Designing a minibinder against ribonuclease VapC

The binder covers a mostly helical surface of the bacterial ribonuclease VapC, where nonpolar side chains lie between an arginine-rich stretch and an aspartate-bearing loop.

Target sequence: MILDTNAVSALADGVASLEVAAARVDVFALPVIVIGEFRFGILRSRHRRRYESWLDRLVAVCNVLRLDEETAAHYSTLREELRAAGRPIPSNDAWIAALARQHDLPVLSRDAHFDEVTGLTRTSW

Starting binder, 64 residues: MKYSKKRQKALLDLFGKASLKKFLKAYDKAKAQGDPNADEKFDKAEDKRFDELKKVIKEEEENQ

The two are predicted to dock like this:
Amino acid sequence: MILDTNAVSALADGVASLEVAAARVDVFALPVIVIGEFRFGILRSRHRRRYESWLDRLVAVCNVLRLDEETAAHYSTLREELRAAGRPIPSNDAWIAALARQHDLPVLSRDAHFDEVTGLTRTSW
Amino acid sequence: MKYSKKRQKALLDLFGKASLKKFLKAYDKAKAQGDPNADEKFDKAEDKRFDELKKVIKEEEENQ
Repeated sequence: MILDTNAVSALADGVASLEVAAARVDVFALPVIVIGEFRFGILRSRHRRRYESWLDRLVAVCNVLRLDEETAAHYSTLREELRAAGRPIPSNDAWIAALARQHDLPVLSRDAHFDEVTGLTRTSW
Repeated sequence: MKYSKKRQKALLDLFGKASLKKFLKAYDKAKAQGDPNADEKFDKAEDKRFDELKKVIKEEEENQ
């Protein structure tokens, strides 16, 4: 299961409904984009060092997903599908969706934008 | 790839049951009360919880 940025934040916050949803997951996959978004979000926190240490430990136990040329092909295809349907989504969500298609994985997210992507399964909490 | 159920539980215990936000609140309270050991207590508690996950991973690697 791919963790979106809001799922990582919910893990840090100890959201009980996320914990229940995540307990059924065999493997956590963590996109590099999500790591970057989360690291940016904590840069001005007075707890930045502790958040960074926590994230490093999460990264060490997750399957980290990088972007490659196959990802780029999925990205361009799904982005054109959404444009043609009149239902564009934010660029970072499109990259995460491209990884989900590439790896045939569901996305753990509260962001309903992923529901616009045909064949992609979103799990929420 | 699949995590063992033992590994999944150890992982979720680290990130779900004892949330980072809860530990940060305790840290802030300790600092506000002037506890000179607040940083050390936070680091030790986090390290102790992670030691269980490392132990589970090591046991699985030794049994492969």

All structures and binding outcomes here are computer predictions, not measurements. Each design edits the current lead, initially the starting binder, and edited positions always belong to the binder.

1. Problem: How does Y3N+K54I bind compared with the current lead? Solution: More weakly, by prediction. Binder Y3 touches target D26 and V27 and hydrogen-bonds to the backbone of target V61, whereas N3 keeps only D26. Position 54 has no lasting contact either way, but neither edit is tested alone here.

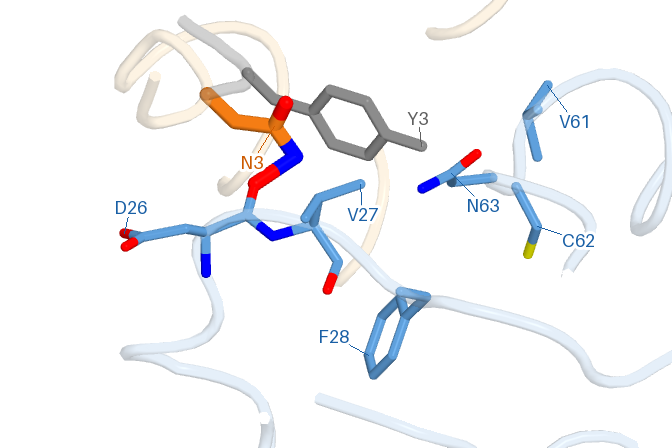
Y3N near target D26, V27 and V61, with the old side chain gray, the new one orange and target residues blue. Only one of the repeated predictions is pictured each time, with dashes for its possible hydrogen bonds; the text follows the consensus of the predictions, so the two can differ.

2. Problem: Would Y3N+A18G make the binder better? Solution: Probably not; it looks worse. N3 trades the tyrosine's contacts for a hydrogen bond to the backbone of target A23, and binder Q8 loses its bond to target V25. Position 18 makes no steady contact, though glycine might loosen the first helix.

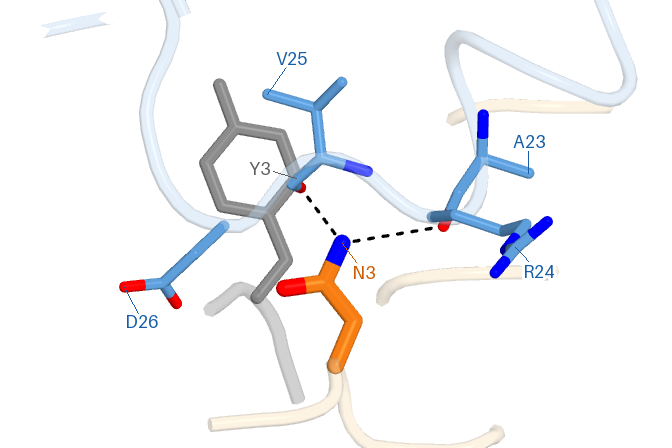
Y3N near target A23 to D26, with the old binder overlaid on the new pose.

3. Problem: Does L24K enhance binding? Solution: No, predicted binding falls sharply. Binder L24 nestles against target H47, R50 and Y51; with lysine, no reliable bound arrangement emerges. A positive charge probably sits badly in this snug site beside an arginine.

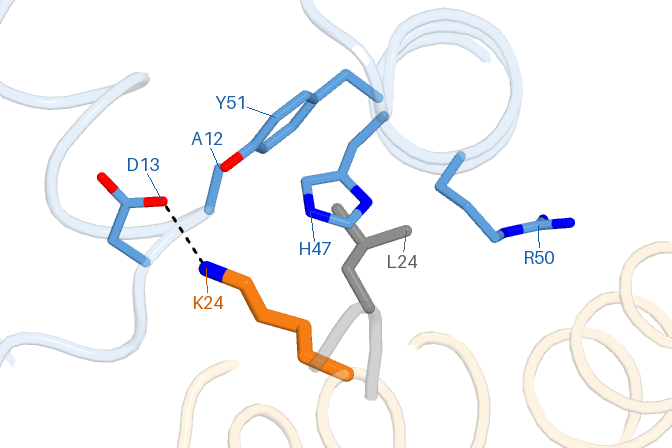
L24K beside target H47, R50 and Y51.

4. Problem: Is Y3N+L11I+A26K better, worse or a tie? Solution: Worse, as computed. N3 only grazes target D26 to F28, while binder I11 keeps target F28 and adds V61. Binder position 26 stays out of the interface. Losing the tyrosine's contacts may matter, but the edits cannot be separated.

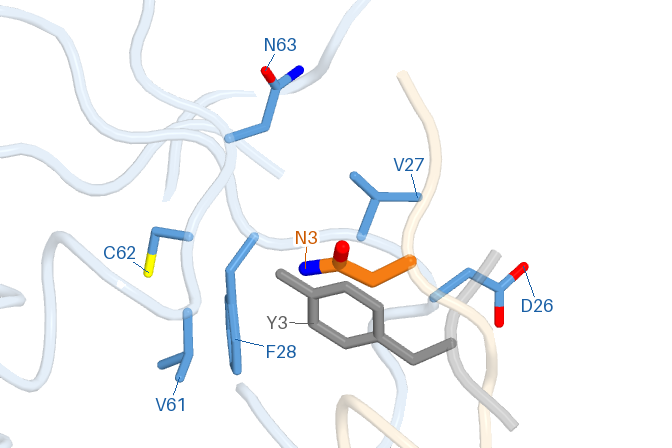
Y3N beside target D26, V27 and F28.

5. Problem: Would you expect L12M+S19Y to destabilise the complex? Solution: Yes, severe destabilisation is predicted. Binder L12 rests on target A22, A23 and F28, and binder S19 skims target L11 to G14. The variant cannot be placed with confidence. Tyrosine may crowd the surface, or flexible methionine may fit less well than leucine.

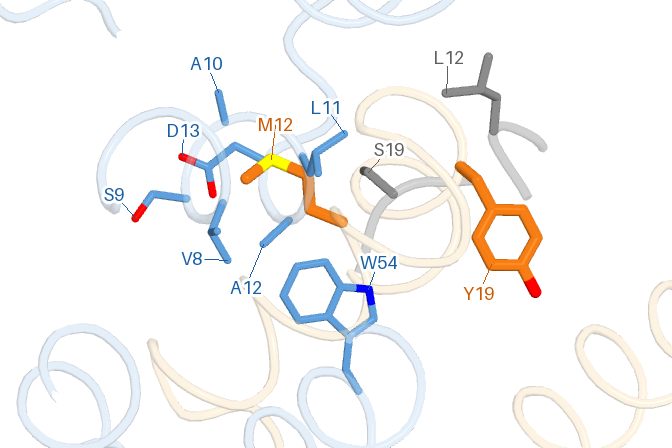
L12M+S19Y, overlaid on the earlier pose, near target L11, A12 and D13.

6. Problem: Does F15Y+P36K favour binding or disfavour it? Solution: It is predicted to disfavour it. Binder Y15 meets target L11, W54 and L58 just as phenylalanine does, and position 36 has no steady partner. The contacts leave the loss unexplained, though burying a hydroxyl or removing a loop proline could be costly.

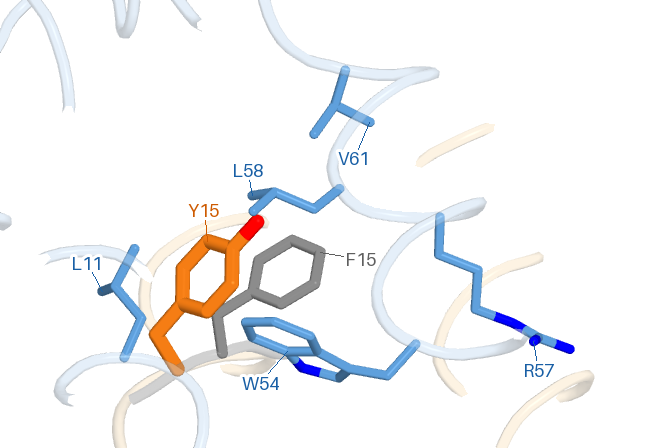
F15Y among target L11, W54 and L58.

7. Problem: How does Y3F+L20I+L24M bind relative to the current lead? Solution: Far more weakly, as modelled. No convincing pose remains. Three contact points change together: binder Y3 at target D26 and V27, binder L20 at target A12, Y51 and W54, and binder L24 at target H47, R50 and Y51. All the replacements are hydrophobic, so shape may matter, but no single edit can be blamed.

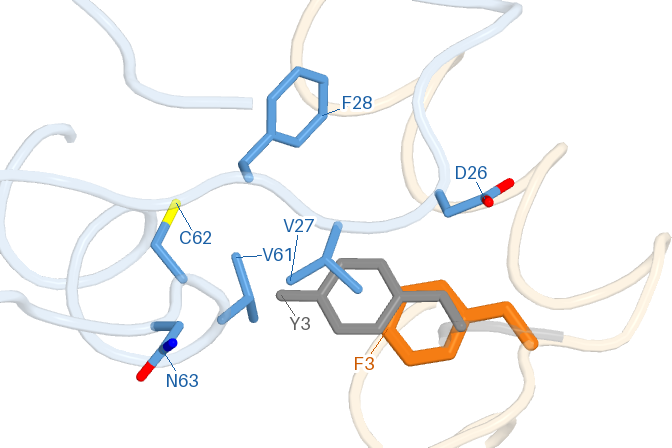
Y3F, overlaid on the earlier pose, near target D26, V27 and V61.

8. Problem: Would M1W+L20W+E46Q improve the binder? Solution: Probably not; the prediction is worse. W20 keeps leucine's packing partners and adds target R50, but loses the backbone hydrogen bond with target A12. W1 and Q46 merely brush target V27 and R57, respectively. The bulk of W20 may push the backbones apart.

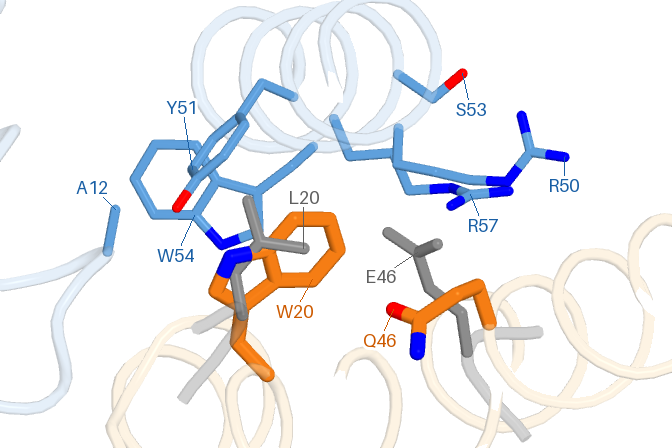
L20W+E46Q with target A12, R50, W54 and R57.

9. Problem: Does F42I strengthen binding? Solution: No, it reduces predicted binding. Both side chains lean on target R50, and binder D43 even gains a salt bridge to it. The contacts alone do not explain this; a flat ring may suit the arginine better than a branched chain does.

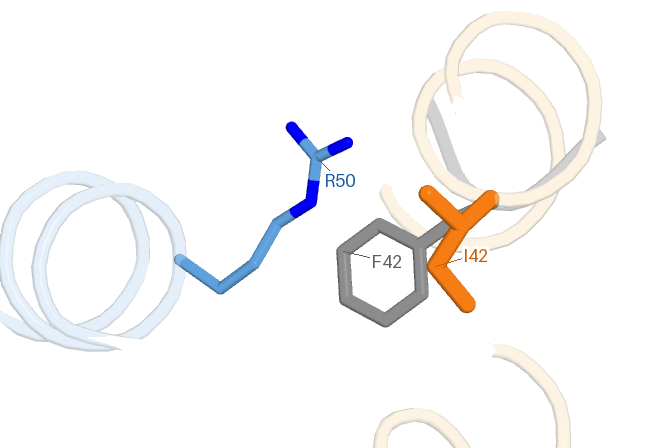
F42I beside target R50.

10. Problem: Better, worse or a tie: which is E46Q? Solution: A predicted tie, so the current lead stays. Q46 still lies against target R57 but gives up the salt bridge. Binder F50 gains packing, while binder Y3, Q8 and F15 lose contacts. The bridge seems dispensable, or its loss is offset.

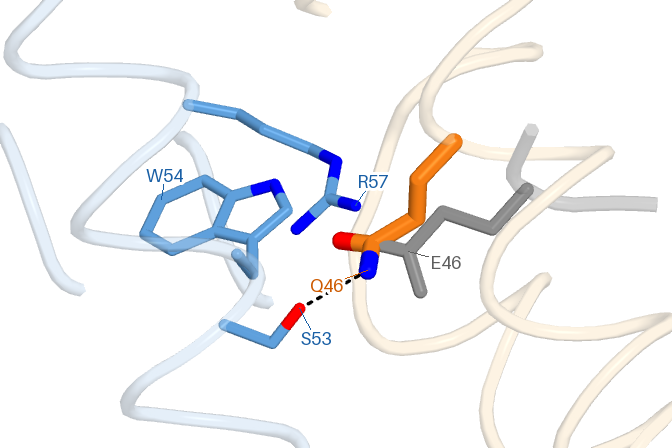
E46Q near target S53, W54 and R57.

11. Problem: Should K25E+E46M+E62K destabilise the complex? Solution: No, it is predicted to stabilise it, and all three edits pass into the current lead. M46 gives up the salt bridge and packs against target W54 as well as R57. Binder F50 spreads onto target W54, L58 and V61, although binder Y3 loses hydrogen bonds. Nonpolar packing plausibly helps, but positions 25 and 62, despite lacking steady contacts, could contribute through charge.

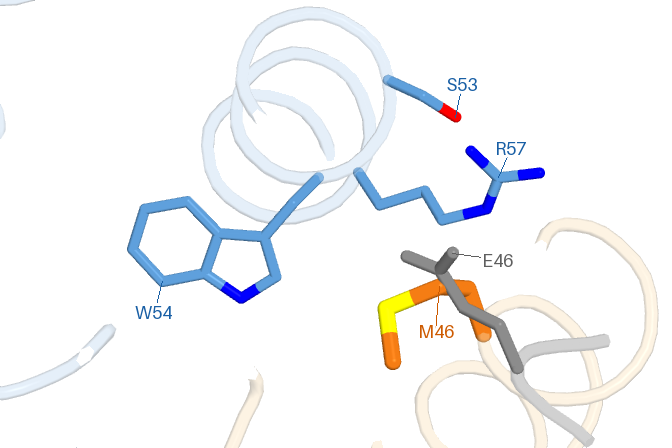
E46M near target S53, W54 and R57.

12. Problem: Does F50W help binding or hinder it? Solution: Neither, the prediction suggests, and the edit is not kept. Either ring covers target W54, R57, L58 and V61. Binder K2 and Y3 gain contacts around target D26, without evident benefit.

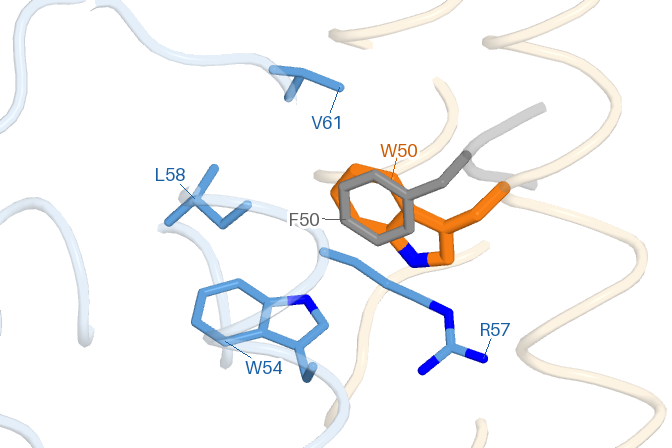
F50W against target W54, R57, L58 and V61.

13. Problem: How does binding by Q8M+F15V+F50Y compare with the current lead? Solution: It is computed to be much weaker. M8 swaps glutamine's hydrogen bonds to the backbone of target A23 and V25 for contact with target F28. V15 still touches target L11, but Y50 retains only target R57. Lost hydrogen bonds and thinner nonpolar coverage may both contribute.

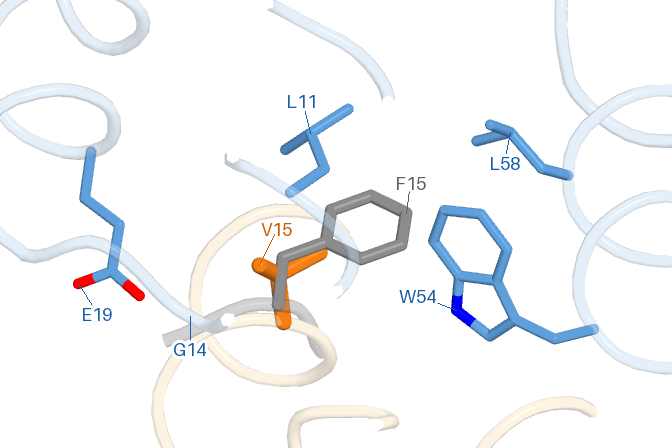
F15V near target L11, W54 and L58.

14. Problem: Would R7K give a better binder? Solution: Probably not; it comes out worse. In the current lead, binder R7 lies against target D26 and hydrogen-bonds to its backbone; lysine holds no steady contact. Since the charge is unchanged, arginine's reach and hydrogen-bonding geometry probably matter.

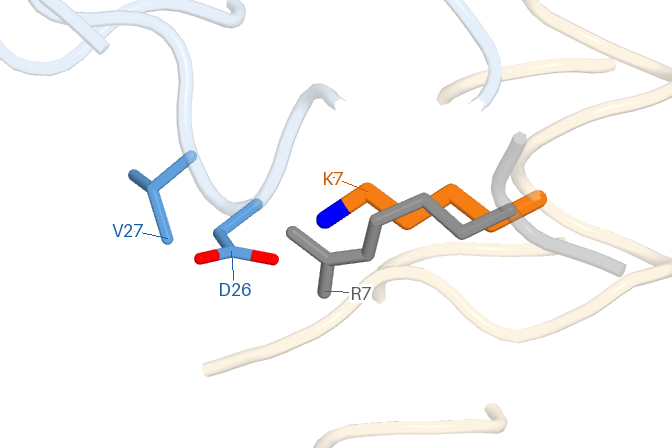
R7K beside target D26 and V27.

15. Problem: Does F23Q+E60D enhance binding? Solution: Yes, predicted binding improves, and both edits join the current lead. Neither position engages the target before or after, so the effect appears indirect. Binder M46 reaches target S53, and binder D47 and D51 gain packing and a salt bridge, respectively, with target R57. Binder L11 and I57 lose packing. The third helix may settle differently.

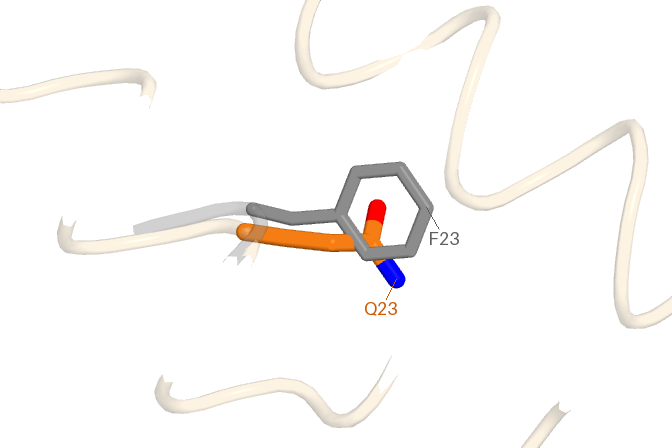
F23Q, with no target residue close enough to draw.

16. Problem: Would you call Y27E better, worse or a tie? Solution: Far worse, by prediction. Binder Y27 lies across target H47 and R50 and hydrogen-bonds to the latter. Glutamate offers only a salt bridge to that arginine, which apparently cannot replace the ring's packing.

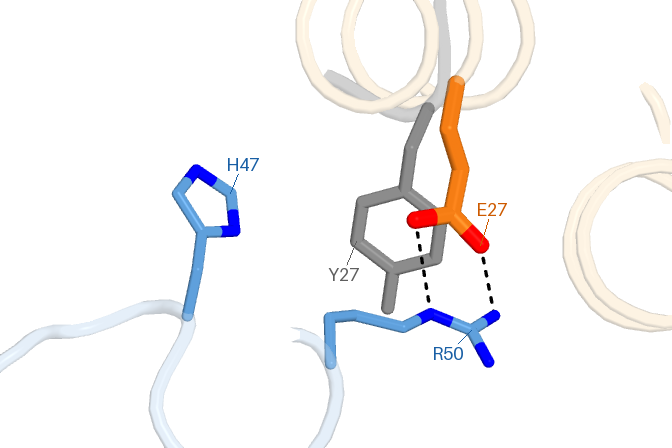
Y27E beside target H47 and R50.

17. Problem: Would you expect Y3N to destabilise the complex? Solution: No, the modelled complex is more stable, and the edit is kept. By now Y3 merely rests on target D26. N3 hydrogen-bonds to the backbone of target A23 and V25, and through its own backbone to target D26. Designs 1, 2 and 4 combine Y3N with other edits and remove a better-connected tyrosine; either difference could explain the reversal.

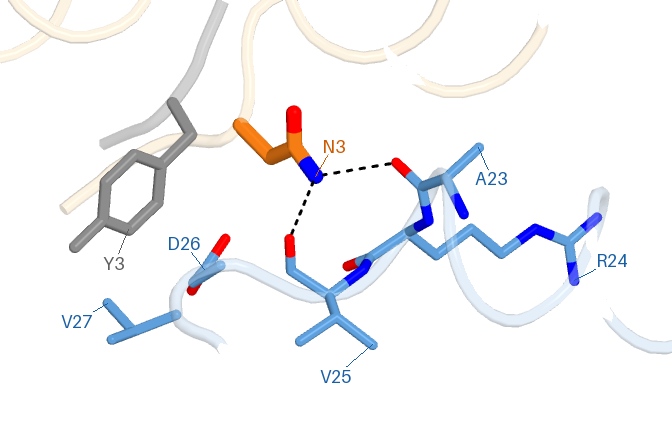
Y3N near target A23, V25 and D26.

The best design overall carries Y3N+F23Q+K25E+E46M+E60D+E62K. Its interface is modelled with confidence, and it is predicted to bind far better than the start.

Final sequence: MKNSKKRQKALLDLFGKASLKKQLEAYDKAKAQGDPNADEKFDKAMDKRFDELKKVIKEDEKNQ

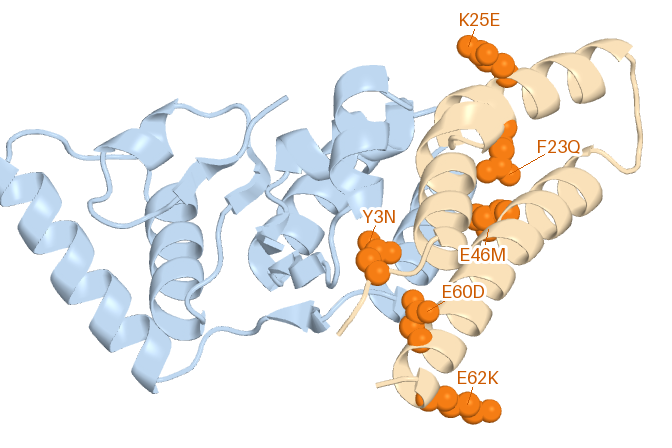
The final complex, with the target pale blue, the binder pale orange and side chains that differ from the start as orange spheres.

What does this target want from a binder? Around target A12, H47, R50 and Y51, the predictions favour leucines at binder positions 20 and 24 and aromatic rings at 27 and 42, flanked by salt bridges from binder D28 and D39 to target R46 and R50. Over target W54, L58 and V61, they favour nonpolar binder residues: phenylalanine at 15, phenylalanine or tryptophan at 50 and possibly methionine at 46, with binder D47 and D51 pairing with target R57. Along target A23 to D26, they favour hydrogen bonds from binder R7 and, in the final setting, N3.

The predictions argue against lysine at binder position 7 or 24, isoleucine at 42, and trading the ring at 27 for a salt bridge. Replacing binder L12, F15 or L20 also looks risky, though that evidence comes only from combined edits.